A methionine on a strand of ribosome-binding factor A, from Actinomycetota, sits among a cluster of binder side chains. This protein is our target, and the binder is an 82-residue miniprotein that meets it with its second and third helices. Every structure and binding outcome here comes from computation, and none from measurement.

Target sequence: MSSQRVRRVNEALRAILAERLTELADPRLGMVTITEVRATPDLQRAEVFYTVLPDDEETRASTAEALDSAVGRLRWHVGAEMRLKRVPTLHFTEDPVPAHGRRIDDLIEETKAQRDDDA

Starting binder: GLSPEILREQEQAVENSNTIEELVAAFKRAFEKLMRQVHEDTPGGEAAKKRAKYAAFLDFKATHRKLQIKMIAKRTRLRAQQ

The two are predicted to dock like this:
């Protein structure tokens, strides 16, 4: 499996899942954004990274439950739209993307603090 | 419904963001602003404020869903594949 083909599969999965997520009417869902999809080269499984708003523990937990409940439905849409020989299992994982900017900023501040300590 | 100010911030998040990271951050800022405004503008105790915030959250979520659909149609998140 070429890495280029895997990247195309990942982008197609992200697009399909992002669209089909907007169609779920589960009240347990927060405001979900799919940030990245990483399928294994053999297409047996795909990690689906997402963010949720609000990001409090209750909403994050209820969203995770809703996504787990929707896996079968979402997999069906993936299979129907992509015509894959094997439809990957979907594994939803919270992406620290909202914290990514703060971690970059934190690294910048840590670097400044390290310089001050050296001085 | 949402105030015109918050609606414009949601729309600007979609229009002005070039990456998913920027989009998520912009929506988070708009949502946090809404929550602060509702908290400040709602008289009463914690229970009343929570109910008002939940109602506002549902309004924000509905608009967020519509904007996600609009963005997918414009292929911003899917790149220009068409």
């Amino acid at each position: 499996m070429s890495s280029q083909r895997v990247r195309r599969v990942n982008e197609a999965l992200r697009a399909i899942l992002a669209e089909r997520l907007t169609e779920l009417a589960d009240p347990r869902l927060g405001m979900v954004t799919i940030t990245e999809v990483r399928a294994t080269p053999d297409l047996q499984r795909a990690e689906v990274f997402y963010t949720v708003l609000p990001d409090d523990e209750e909403t994050r937990a209820s969203t995770a439950e809703a996504l787990d409940s929707a896996v079968g439905r979402l997999r069906w849409h993936v299979g129907a739209e992509m015509r894959l020989k094997r439809v990957p299992t979907l594994h939803f994982t919270e992406d620290p993307v909202p914290a990514h900017g703060r971690r970059i900023d934190d690294l910048i501040e840590e670097t400044k603090a390290q310089r001050d300590d050296d001085a | 419904g949402l105030s015109p100010e918050i609606l414009r911030e949601q729309e600007q998040a979609v229009e002005n963001s070039n990456t998913i990271e920027e989009l998520v951050a912009a929506f988070k800022r708009a949502f946090e602003k809404l929550m602060r405004q509702v908290h400040e503008d709602t008289p009463g105790g914690e229970a009343a404020k929570k109910r008002a915030k939940y109602a506002a959250f549902l309004d924000f979520k509905a608009t967020h869903r519509k904007l996600q659909i609009k963005m997918i149609a414009k292929r911003t998140r899917l790149r220009a594949q068409q």

Round 1. Does Phe31→Met improve predicted binding? The binder's Phe31, on helix 2, rests against that target methionine, Met31, and the target's Pro54.

Result: No, predicted binding is worse. The variant cannot be placed reliably on the target, so we can only suspect that a flexible chain is a poor substitute for a flat ring.

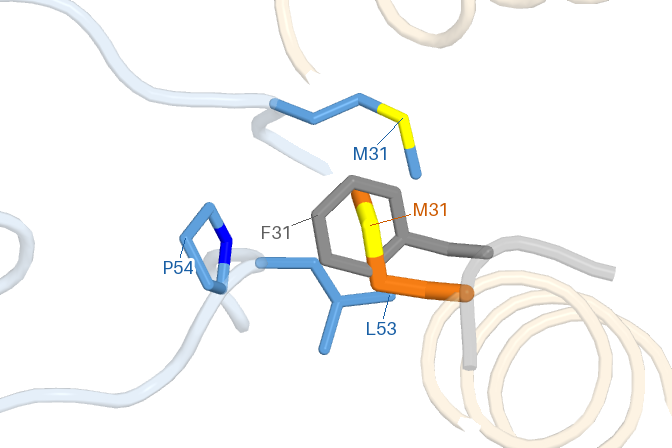
Phe31→Met, with the old side chain in gray, the new one in orange, and target Met31, Leu53 and Pro54 in blue. These views use one predicted model apiece and draw its polar contacts as dashes; a bond that most other predictions lack is treated as absent in the text.

Round 2. The binder's Lys61, on helix 3, lies against target Met31 and hydrogen-bonds to the backbone of target Leu29. Is Lys61→Leu expected to beat the best design so far?

Result: No, it is predicted to be a far poorer binder. No dependable bound arrangement emerges. Leucine lacks lysine's reach and polar tip, which may matter beside this target loop.

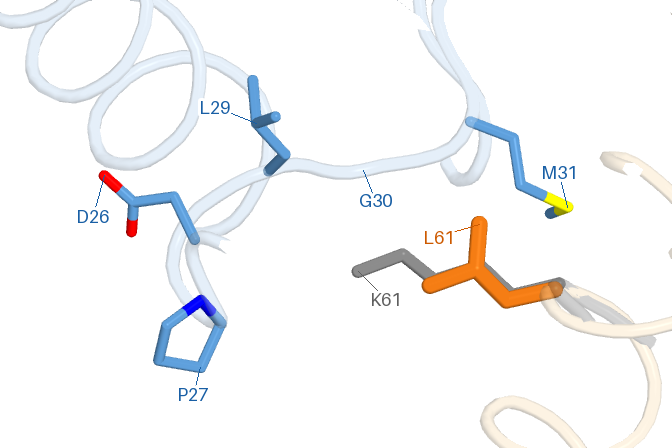
Lys61→Leu laid onto the earlier design's pose, near target Leu29, Gly30 and Met31.

Round 3. Is Ile69→Leu bad news on helix 3, where the isoleucine leans on target Thr22?

Result: Neither good nor bad, by prediction, so isoleucine stays. Leucine only grazes target Glu19 and Thr22, and the binder shifts, bringing its Arg75 near target Arg14. Two hydrophobic side chains of equal size seem to serve about equally here.

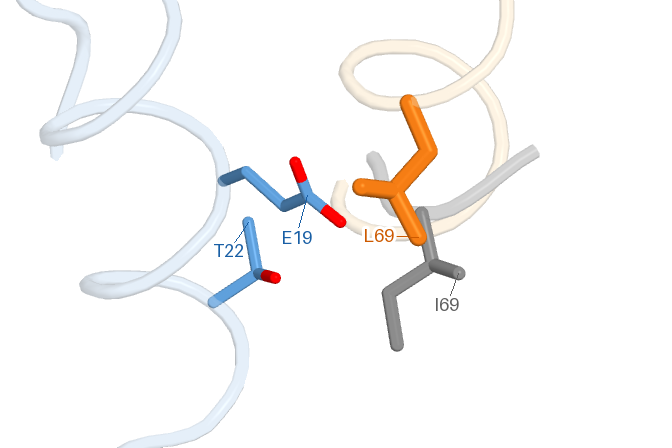
Ile69→Leu beside target Glu19 and Thr22.

Round 4. Return to the binder ring that touches target Met31 and Pro54. Does modelled binding survive Phe31→Tyr intact?

Result: Yes, and it is predicted to improve, so we carry Tyr31 forward. Tyrosine keeps both contacts, while the binder shifts and its Arg75 approaches target Arg14. The ring probably preserves the fit, but the contacts do not explain what the hydroxyl adds.

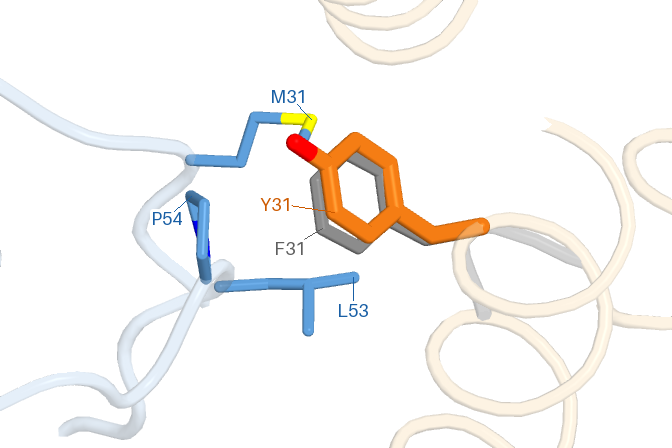
Phe31→Tyr with target Met31, Leu53 and Pro54.

Round 5. The binder's His64, on helix 3, also presses on target Met31. Does His64→Met raise predicted affinity?

Result: No, predicted affinity falls. The new methionine still touches target Met31, but its neighbours rearrange: binder Phe27 gains contact with that residue, binder Tyr31 loses it, and binder Phe57 reaches target Gly30. Histidine's compact ring may organize this cluster better.

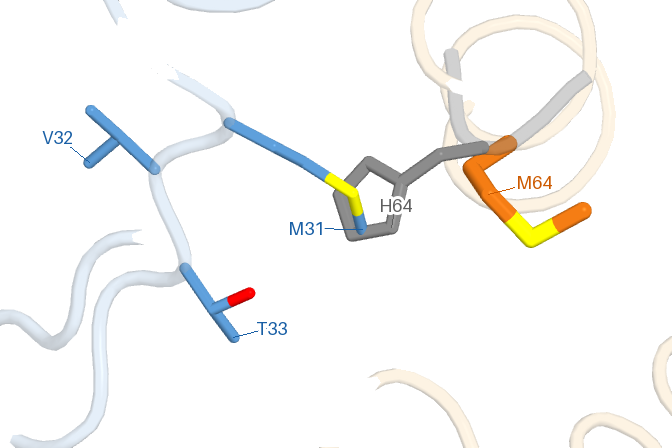
His64→Met alongside target Met31, Val32 and Thr33.

Round 6. Is the Tyr31→Thr version, which changes the side chain lying on target Met31 and Pro54, a better predicted binder than the best design so far?

Result: No, it is computed to be far poorer, and its position on the target is uncertain. Methionine and threonine both fall short here, which suggests that this patch needs a broad aromatic face.

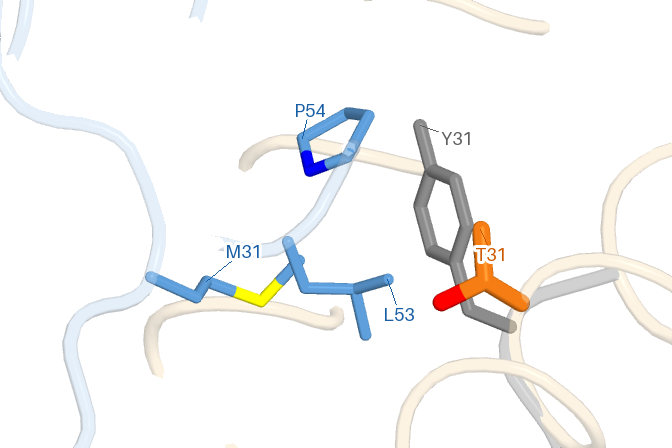
Tyr31→Thr superimposed on the earlier design's pose, with target Met31, Leu53 and Pro54.

Round 7. The binder's Glu21, on helix 2, touches Val97 in a target loop. Is Glu21→Asp bad news?

Result: Yes, it is bad news for predicted binding. Aspartate makes no lasting contact with the target. It has the same charge but is one carbon shorter, so lost reach is the likely cause.

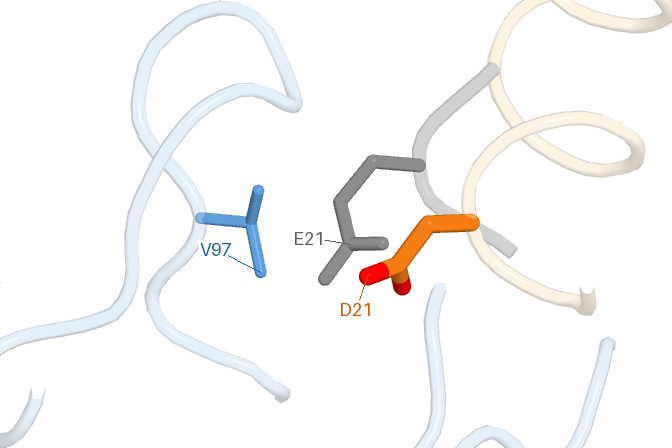
Glu21→Asp near target Val97.

Round 8. Does computed binding come through Lys28→Asn intact? This helix 2 lysine lies along target Leu53 and forms a salt bridge with target Asp55.

Result: No, it is predicted to weaken greatly. There is no trustworthy pose to inspect, but short, neutral asparagine presumably replaces neither the lysine's hydrocarbon stem nor its charge.

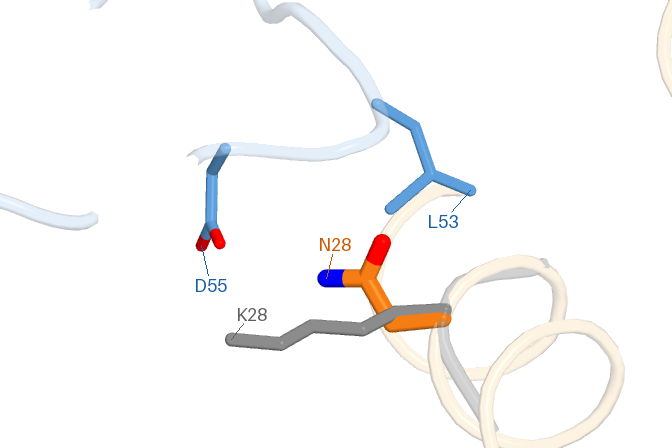
Lys28→Asn laid onto the earlier design's pose, beside target Leu53 and Asp55.

Round 9. The binder's Phe27, on helix 2, only brushes target Leu53. Does Phe27→Val make for better predicted binding?

Result: No, predicted binding is far worse. Valine does settle against Leu53, and the binder shifts, bringing its Ile20 onto target Thr33 and its Arg75 away from target Arg14. None of that explains the loss; perhaps the large ring supports the binder's own helices.

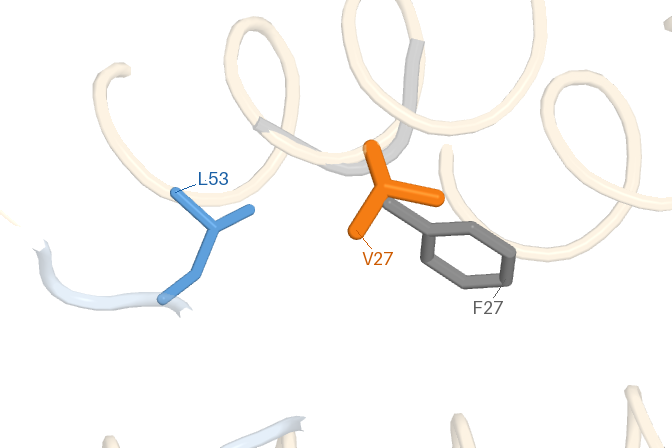
Phe27→Val and target Leu53, with the old binder laid onto the new pose.

Round 10. On helix 3, the binder's Gln68 makes glancing contact with target Thr22 and Val32. Does the Gln68→His version outrank the best design so far?

Result: No, it is a poorer binder in the prediction. Histidine meets target Ala18 and Thr33 and hydrogen-bonds to the backbone of target Ile34, but binder Ile72 loses target Glu19. Accommodating the ring may cost more than its contacts repay.

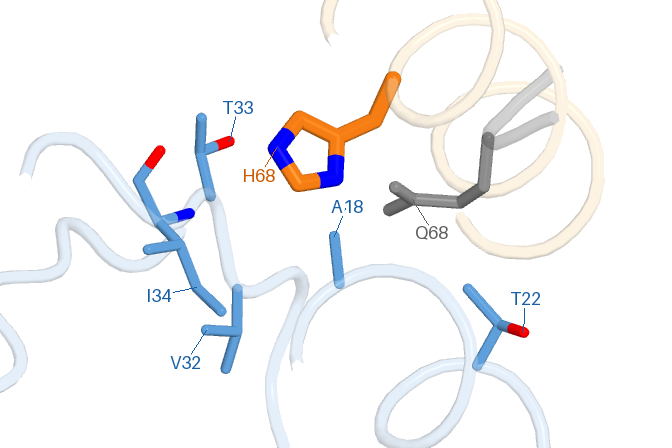
Gln68→His among target Ala18, Thr22, Val32, Thr33 and Ile34.

Round 11. Does Val24→Asn spell trouble on helix 2, where valine sits on the target's strand residues Thr33 and Thr51?

Result: Yes, modelled binding suffers. Asparagine hydrogen-bonds to Thr51 but gives up the packing on both threonines. That bond probably cannot pay for stripping water from an amide and losing a nonpolar fit.

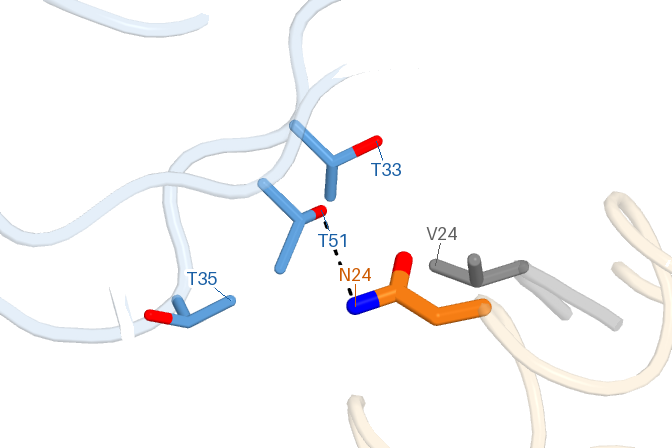
Val24→Asn with target Thr33, Thr35 and Thr51.

Round 12. The binder's Arg75, on helix 3, lies near another positive side chain, target Arg14. Does predicted binding hold up under Arg75→Glu?

Result: Yes, and it is expected to improve, so Glu75 is kept. Glutamate forms a salt bridge with Arg14, and turning repulsion into attraction is the likely benefit. Elsewhere, binder Ile20 gains target Thr33 and binder Ile72 leaves target Glu19.

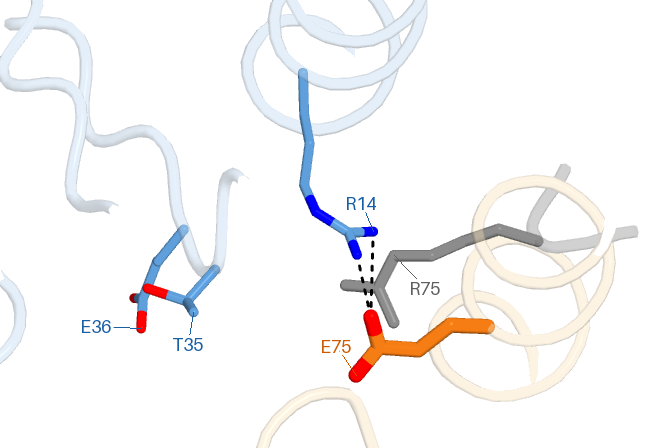
Arg75→Glu with target Arg14, Thr35 and Glu36.

Round 13. Does Lys61→Val strengthen modelled binding? Recall that this lysine touches target Met31 and bonds to the backbone of target Leu29.

Result: No, modelled binding is weaker. Valine still touches Met31 but cannot make the hydrogen bond, and binder Tyr31 slips off that methionine. As with leucine, a branched hydrophobic chain seems to fit less well than a long, flexible one.

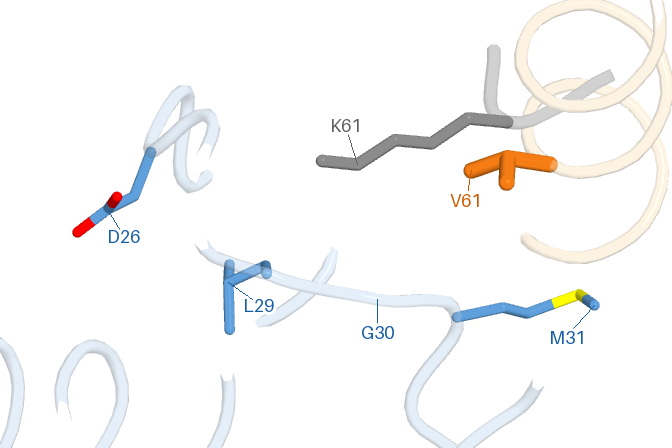
Lys61→Val near target Asp26, Leu29, Gly30 and Met31.

Round 14. The binder's Ile72, on helix 3, now rests on Ala15 and Ala18 of a target helix. Is the Ile72→Thr version better than the best design so far?

Result: No, it is predicted to bind far more weakly. Threonine keeps only Ala15, although binder Gln68 gains a hydrogen bond to target Thr33. The small alanines probably need a bulkier, nonpolar partner to cover them.

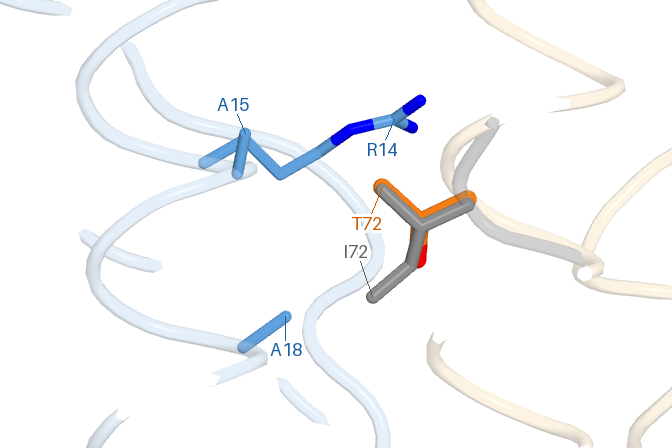
Ile72→Thr by target Arg14, Ala15 and Ala18, with the old binder laid onto the new pose.

Round 15. Stay with the isoleucine on those target alanines. Is Ile72→Glu bad news?

Result: Yes, very bad news for predicted affinity. Glutamate touches only target Ala18, and binder Ile20 loses target Thr33. Methyl groups offer a charge no compensation, and both mutations point to a hydrophobic preference here.

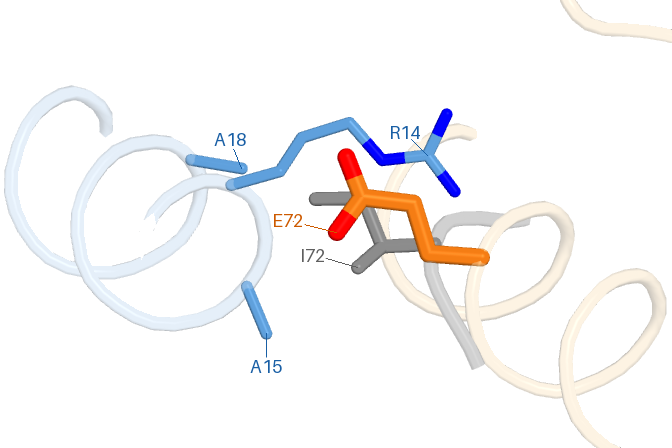
Ile72→Glu facing target Arg14, Ala15 and Ala18.

Round 16. The binder's Glu21 now lies against target Pro98. Does computed binding survive Glu21→Tyr?

Result: Yes, and it is predicted to improve greatly, so Tyr21 joins the design. Tyrosine fits against target Thr35, Asp95 and Val97 and hydrogen-bonds to Asp95, while binder Thr76 gains a hydrogen bond to target Glu11. The ring seems to span strand and loop with a reach that aspartate lacks.

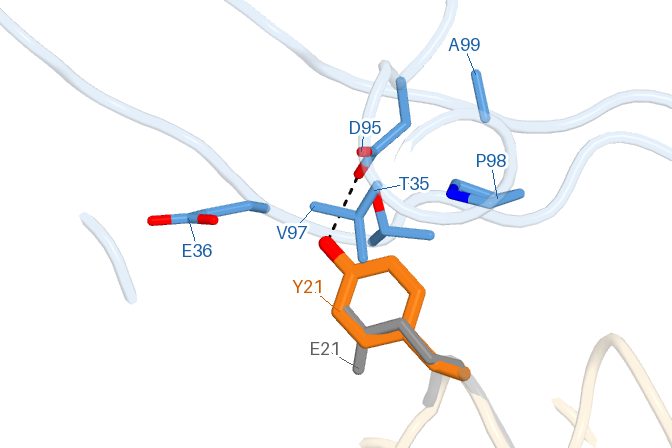
Glu21→Tyr among target Thr35, Asp95, Val97 and Pro98.

Round 17. Does Val24→Arg, replacing the valine on target Thr33 and Thr51, tighten predicted binding?

Result: No, predicted binding declines. On the target, arginine touches Thr51, Leu53 and Pro98, hydrogen-bonds to Thr51 and the Val52 backbone, and forms a salt bridge with Asp55. Yet, like asparagine, it loses Thr33. A compact nonpolar fit may be worth more than contacts that pin down a long, charged chain.

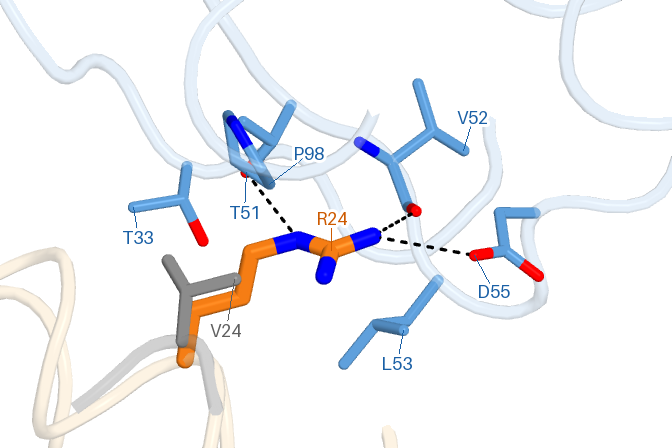
Val24→Arg with target Thr33, Thr51, Val52, Leu53, Asp55 and Pro98.

Round 18. The binder's Arg79, on helix 3, forms a salt bridge with target Glu11 while sitting near target Arg14. Does the Arg79→Lys version surpass the best design so far?

Result: No, the two are predicted to be on par, and arginine stays. Lysine keeps both the bridge and the positive neighbour, so charge probably matters more here than shape.

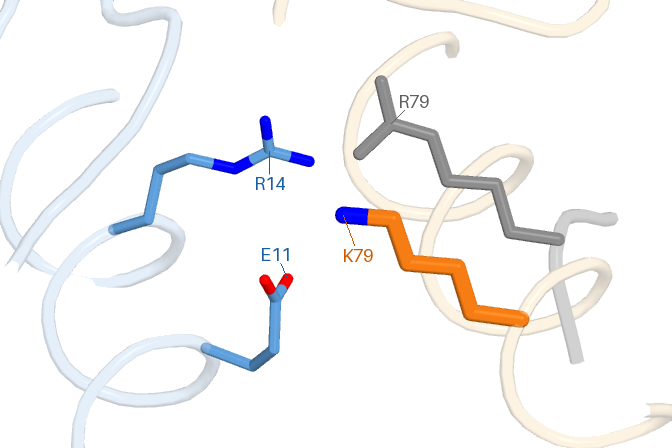
Arg79→Lys beside target Glu11 and Arg14.

Round 19. Is Arg65→Asp a setback? This helix 3 arginine lies against target Thr22 and hydrogen-bonds to its backbone.

Result: No, it is good news for predicted binding, and we keep Asp65. Aspartate still touches Thr22, without the hydrogen bond. Binder Val24 also loses target Thr51, and binder Lys61 loses its bond to target Leu29, so the contacts do not account for the gain.

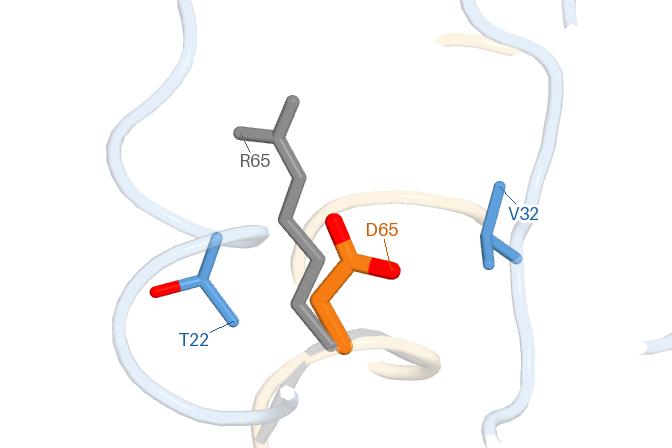
Arg65→Asp near target Thr22 and Val32, with the old binder laid onto the new pose.

The best design overall carries Glu21→Tyr + Phe31→Tyr + Arg65→Asp + Arg75→Glu. It is predicted to bind far better than the start, and its interface is modelled with confidence.

Final binder: GLSPEILREQEQAVENSNTIYELVAAFKRAYEKLMRQVHEDTPGGEAAKKRAKYAAFLDFKATHDKLQIKMIAKETRLRAQQ

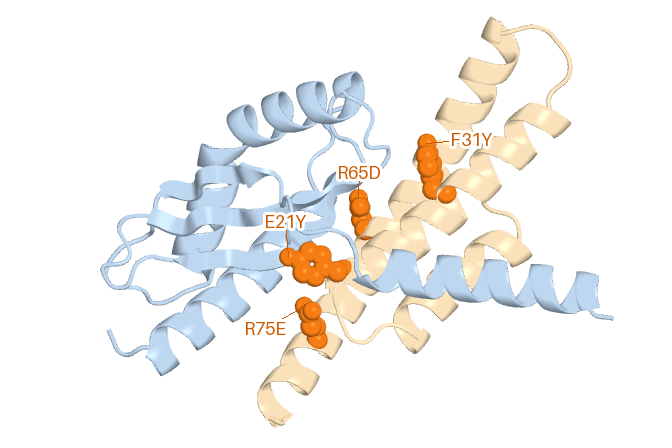
The whole final complex, with the target in pale blue, the binder in pale orange and the side chains that differ from the start as orange spheres.

So what does this target want? Around target Met31, the predictions favor an enclosure of binder Tyr31, Phe57, Phe60, Lys61 and His64. Position 31 does best with an aromatic ring, and 64 prefers histidine to methionine. At 61 lysine beats the branched replacements, although its hydrogen bond appears dispensable.

Along helix 2, they favor tyrosine at 21 to reach target Asp95 and Val97, compact valine at 24 joining binder Ile20 on target Thr33, phenylalanine at 27, and lysine at 28 for target Leu53 and Asp55. Along helix 3, they favor glutamine at 68, which ends up bonded to the backbone of target Val32 and Ile34, hydrophobic isoleucine at 72 against the target helix, and a negative charge at 75 opposite target Arg14. Arginine or lysine serves at 79 opposite target Glu11, and isoleucine or leucine at 69. Aspartate is preferred to arginine at 65, for reasons that remain unclear.

The predictions argue against removing the rings at binder positions 27 and 31, shortening the side chains at 21, 28 and 61, and putting polar groups at 24 or 72. They also warn against judging a mutation by its added contacts, since histidine at 68 and arginine at 24 both touch more of the target and are still predicted to bind worse.